The target was a bacterial DUF433 domain-containing protein.

Target sequence: MTNPLLARITSDPAIFGGKPIIRGQRFAVEHLLGYLSAGMSEAELLEQFPFLEPDDVKAALLYAGKLSGMTRMSGAAVGAASEEAEAPAR

Starting nanobody, numbered sequentially along the chain: QLQLVESGGGLVQAGGSMRLSCAASGSISLIYTGWHRQAPGKQRELVAAIASDVTTYDDSVKGRFTISRDNTKNTVYLQMNSLKVEDTAVYYCARIRLSSGRLTAYWGQGTQVTVSS

The predicted pose of the binder on its target:
């Protein structure tokens, strides 16, 4: 069963070369995580980027946990089907 | 080289509680931690995640599991209450570092949680 929050994570080849973005906006999952790592709270993030919704933040966390494409992987790393590569590494 | 150490697993009776820990070696700042689990014959699934003050939970554990962090110890915890046999799995922590515009994920070795009826 696909979590409906993941529908908020989209891609467009014309935006950041197809990186995962929030609902077609020019705002990537990695940008969201970058702001959090710099110390921005969820409340501050939502205030600074008015197009963002609380569920977008949760979707980004869900996506980051599901997709190991934020890291380099060898062909044997991850056990579940449909990880980034056909022979994923852990 | 960064290593993640999961601890706190083991055997517990249904209805019981257990706390898992994911400690990172070194002083590297890690922006995201996700707890995953994989039961035999099943795909690994995200159970809970935390970044900054944001948390999210899979519906099957919401209200029973709580993810939290202690930045002074570079450790993230998963408090698991009201455990069910269905929670039996190997639990893995994954943590993400952002450096020079690049996200890198690190995975722990896994810790077995077994819930007996």

All structures and binding effects described here were predicted by computation, and none was measured.

The first mutant, L30G in CDR1, gave a large predicted gain and became the current lead. The starting nanobody had no reliable bound position, whereas this one settled with G30 grazing target L36 and S37. Glycine has no side chain, so removing the leucine probably let the loop approach that helix.

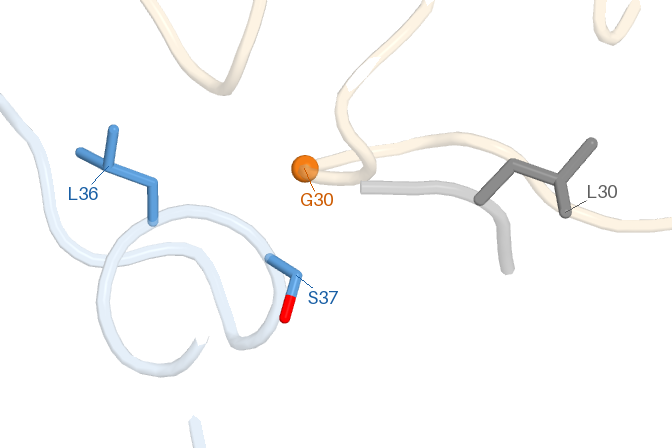
L30G beside target L36 and S37, with the old binder overlaid on the new pose (old side chain gray, new residue orange, target blue). In every panel, a dashed line is a polar contact in that particular model; the text goes by what most predictions agree on, which may be fewer bonds.

D53E in CDR2, with S99R and R102E in CDR3, was predicted to be highly damaging. No dependable pose remained. In the lead, D53 lay against target S41 and hydrogen-bonded to the E42 backbone, while binder S99 and R102 made little or no contact. The longer glutamate or the rearranged charges could have been responsible.

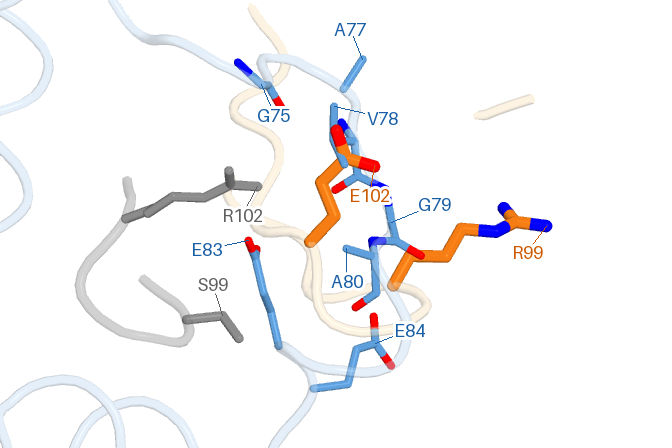
S99R and R102E overlaid on the earlier pose, near target V78, E83 and E84.

Pairing D53N with R97H in CDR3 sharply reduced predicted binding, and the nanobody could not be placed reliably. Asparagine kept the size of aspartate but removed its charge beside target S41 and E42. Binder R97 had no stable target contact, though it may have supported its own loop.

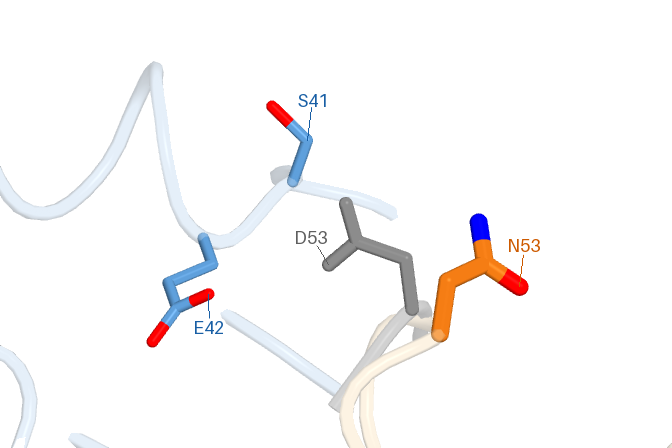
D53N overlaid on the earlier pose, beside target S41 and E42.

G30I with L98F in CDR3 ranked far worse, with no convincing bound arrangement. Isoleucine returned bulk to the spot near target L36 and S37, and phenylalanine put a ring where leucine had rested on target V29 and E30. Crowding at either site was plausible.

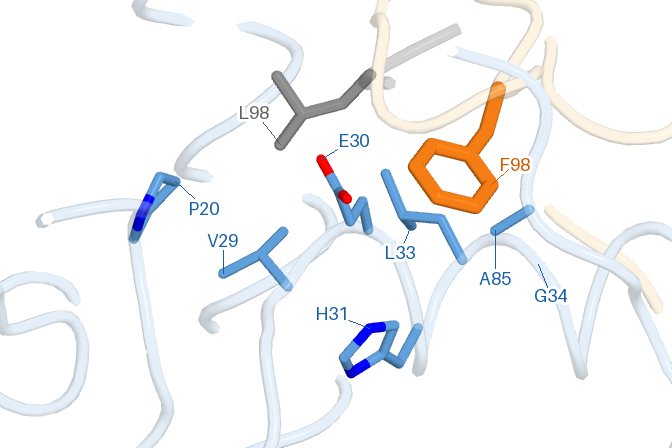
L98F overlaid on the earlier pose, near target V29, E30 and L33.

The CDR3 replacements L98I and R102Y brought a large predicted loss. I98 touched target E30 and L33 but no longer V29, and Y102 reached target R72. The nanobody shifted, losing the backbone hydrogen bond from its T55 to target K58 and the contact of its W107 with target S68. The new tyrosine contact apparently did not compensate.

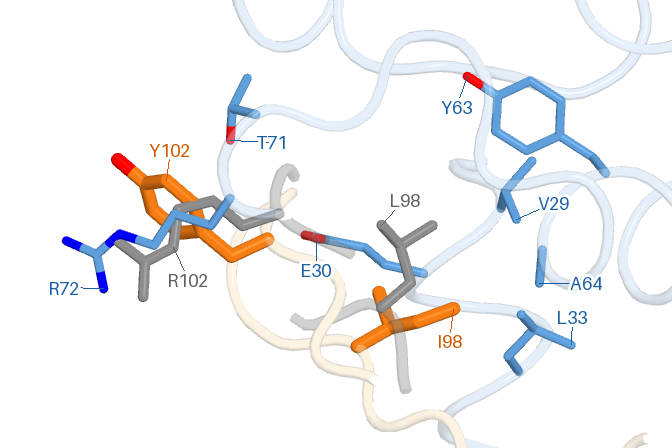
L98I and R102Y with target V29, E30, L33 and R72.

For S99D with R102G, the predicted effect was strongly negative. Binder S99 had only brushed target E30 and E83, and R102 had no steady partner, so direct contacts did not explain why the pose became uncertain. A more negative CDR3 may have been repelled by those glutamates.

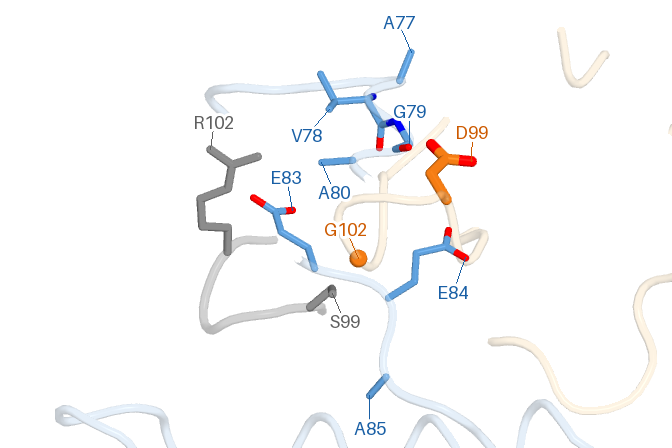
S99D and R102G overlaid on the earlier pose, near target A80, E83 and E84.

Y32I in CDR1 and T56I in CDR2 improved predicted binding, and both were carried forward. Position 32 gave up hydrogen bonds to the backbone of target L61 and G65 and contacted L33 instead. Position 56, previously against target L61 alone, now also met K58 and L62, a largely nonpolar surface that should suit isoleucine. The adjusted pose brought binder V54 onto target L36, though neither replacement could be credited alone.

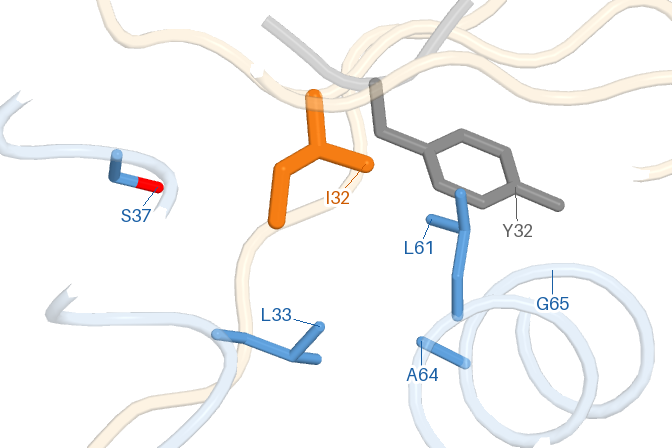
Y32I among target L33, L61, A64 and G65.

A105S in CDR3 ranked worse than the new lead. Serine sat more firmly against target S68 than alanine had, but binder H36 lost its hydrogen bond to S68 and binder L103 lost contact with it too. The added hydroxyl seemed to disturb a better arrangement around that residue.

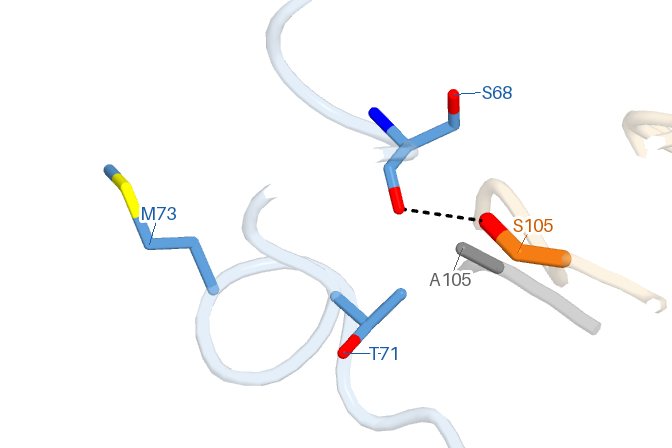
A105S near target S68, T71 and M73.

A49I in CDR2, combined with L98I, was predicted to be damaging. Position 49 still touched target L61, while position 98 again lost target V29, and the bond from binder T55 to target K58 again disappeared. The repetition suggested that isoleucine, which branches close to the backbone, fitted position 98 poorly, although it was never tested alone.

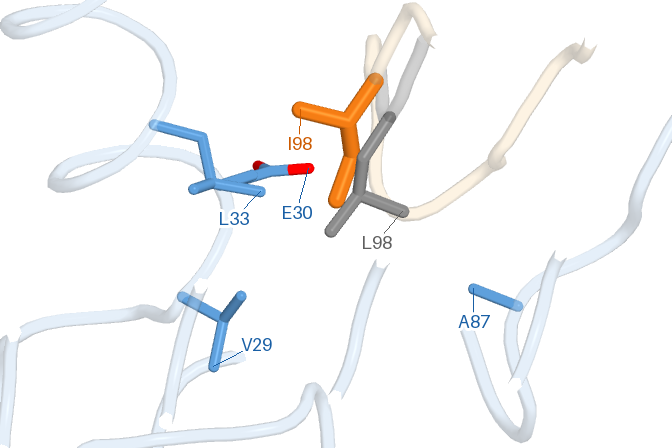
L98I with target V29, E30 and L33.

S52N in CDR2, with I96V and G101L in CDR3, produced a large predicted loss. N52 added a hydrogen bond to the target G39 backbone but left L36, and the shorter V96 scarcely reached target A64 and S68. Binder positions 100 and 101 both lost their backbone hydrogen bonds to target E30, perhaps because that turn needed the flexibility of glycine.

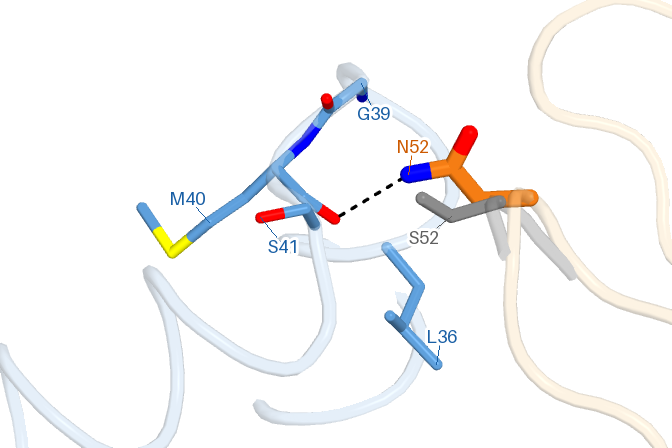
S52N beside target L36, G39 and M40.

Predicted binding fell steeply with G30V, S52G and the CDR3 replacement S100G. These positions had hydrogen-bonded to target S37, M40 and E30, respectively, and none kept a stable contact. Binder H36 also lost its bonds to target G65 and S68, suggesting that the disturbance spread beyond the loops.

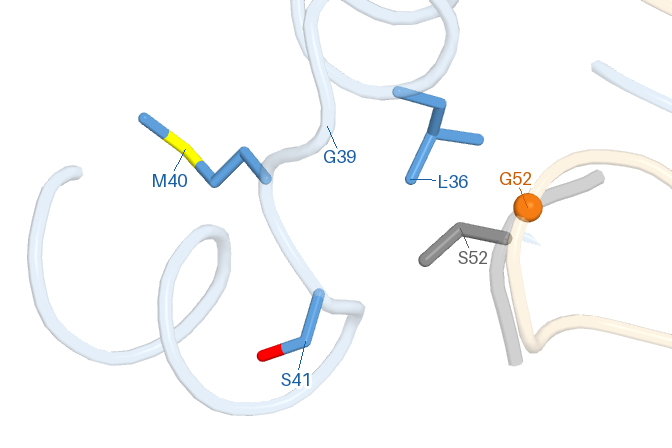
S52G near target L36, M40 and S41.

I31L and I32Y in CDR1, together with S52Q, were predicted to be advantageous, and this mutant became the current lead. L31 lightly touched target S37, and the restored Y32 regained its bonds to the backbone of target L61 and G65. Q52 kept contact with target L36 while bonding to the backbone of G39 instead of M40. Glutamine's reach may have suited this loop, but its contribution was not isolated.

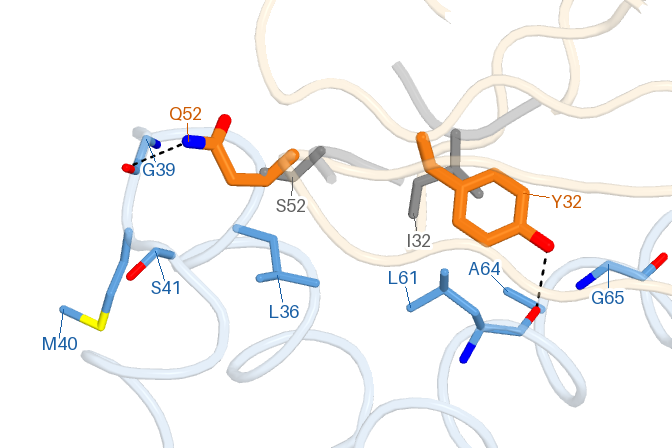
S52Q and I32Y with target L36, G39, L61 and G65.

I96Y and L103T in CDR3 reduced predicted binding. Y96 met target S68 as isoleucine had, but T103 kept only S68 from leucine's contacts with target A64, L67 and S68. The small, polar threonine probably covered this helix less well. Binder H36 also lost its bond to the target G65 backbone.

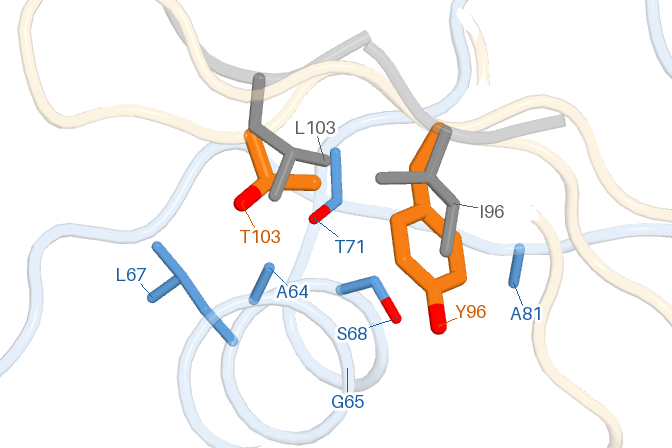
I96Y and L103T near target A64, L67 and S68.

V54T in CDR2 with G101R ranked far worse. T54 formed a hydrogen bond to target E42 but let go of L36, and R101 lacked glycine's backbone bond to target E30. The shifted pose also put binder D53 close to the likewise negative target E42. These costs appeared to outweigh the new bond.

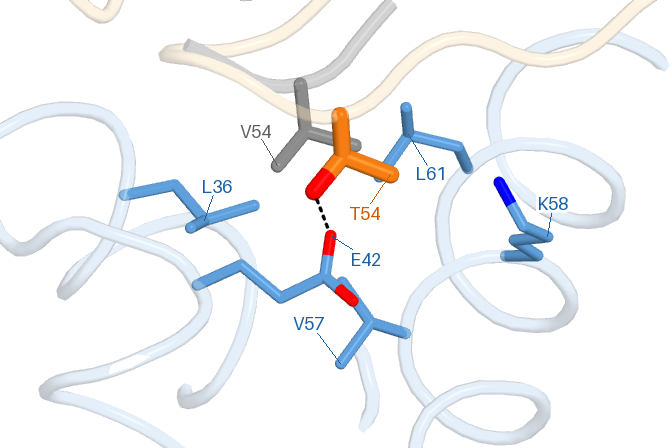
V54T among target L36, E42, V57 and L61.

Q52G alone had a strongly negative predicted effect. Glycine only skimmed target L36 and lost the hydrogen bond to G39. As the nanobody moved, its A51 left target L36 and its H36 lost the bonds to target G65 and S68. A side chain at position 52 therefore seemed to steady the wider interface.

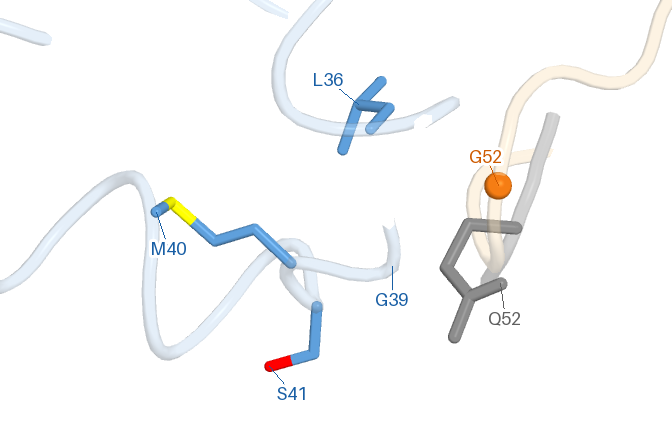
Q52G beside target L36 and G39.

G30I by itself was predicted to be severely damaging. Glycine's light contact with target L36 and S37 vanished, binder A51 and V54 came off target L36, and binder H36 lost its bond to target S68. As with leucine and valine here, the likely problem was a loop shape or close approach that favored glycine.

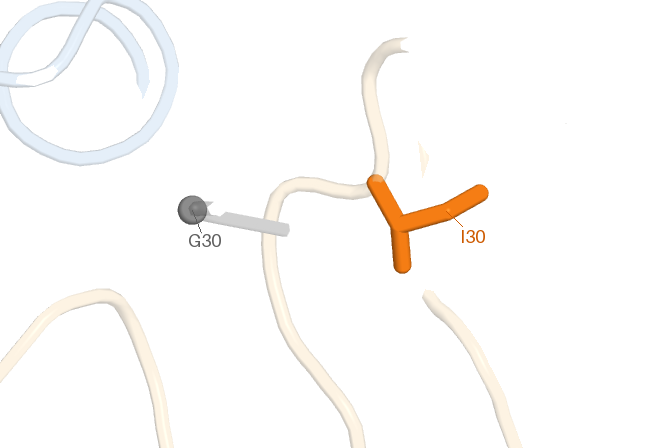
G30I with the old binder overlaid on the new pose and no target residue near enough to draw.

Y32I with L98N greatly reduced predicted binding. I32 again traded tyrosine's hydrogen bonds for contact with target L33. N98 bonded to the target E30 backbone but left V29, and binder S100 lost its bond to E30. Because I32 had been accommodated in an earlier lead, the polar residue at 98 was the likelier cause.

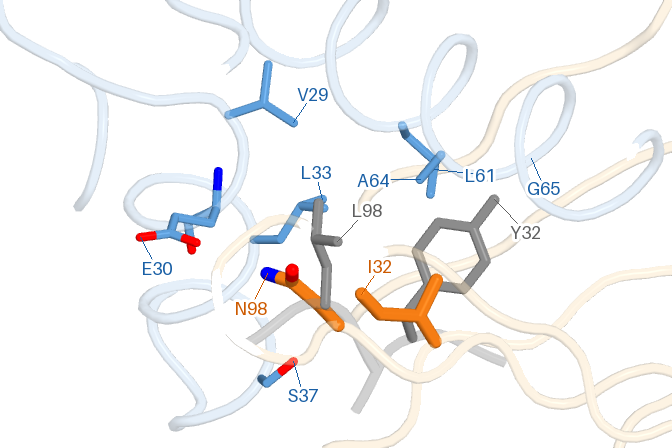
Y32I and L98N with target V29, E30, L33, L61 and G65.

G30V, with A51V and D53N in CDR2, ranked far worse and yielded no trustworthy pose. A51 had fitted against target L36 and L61, where valine may have been too large. The other replacements had each appeared in poorly ranked mutants, so the cause remained unresolved.

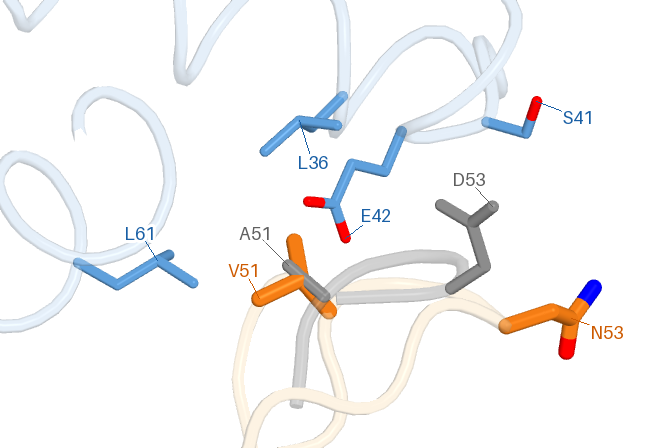
A51V and D53N near target L36, S41, E42 and L61.

The best design overall carried L30G, I31L, S52Q and T56I, with the original tyrosine back at position 32. It ranked far better than the start and had a confidently predicted interface.

Final sequence: QLQLVESGGGLVQAGGSMRLSCAASGSISGLYTGWHRQAPGKQRELVAAIAQDVTIYDDSVKGRFTISRDNTKNTVYLQMNSLKVEDTAVYYCARIRLSSGRLTAYWGQGTQVTVSS

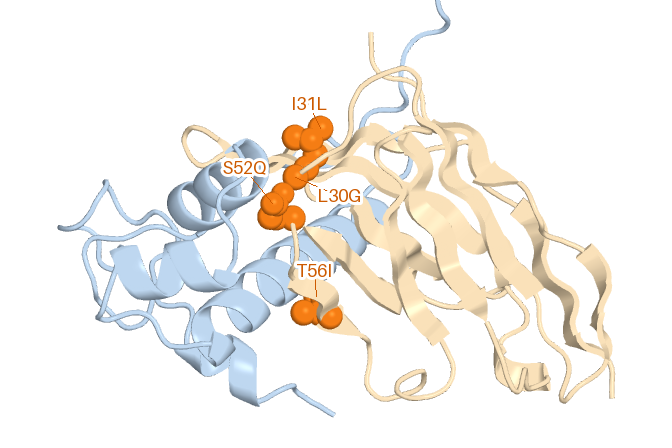
The final complex, with the target pale blue, the binder pale orange and side chains that differ from the start as orange spheres.

The predictions favored nonpolar side chains against the target's helices: binder A51, V54 and I56 around target L36, L61 and L62, binder L98 on target V29, and binder I96 and L103 along target A64 to S68. Hydrogen bonds involving backbone atoms accompanied this packing. On the binder, Y32 and framework H36 reached target G65, Q52 reached G39, D53 reached E42, T55 reached K58, and S100 and G101 reached E30.

Single replacements gave the clearest preferences: glycine at binder position 30, glutamine over glycine at 52, and alanine over serine at 105. Tyrosine and isoleucine at 32 both appeared in leads. Combined replacements argued more tentatively against changing L98 or D53, enlarging G101, putting polar residues at 54 or 103, or making CDR3 more acidic. An added hydrogen bond or contact was generally not favored when it came with losses around target V29, L36 or S68.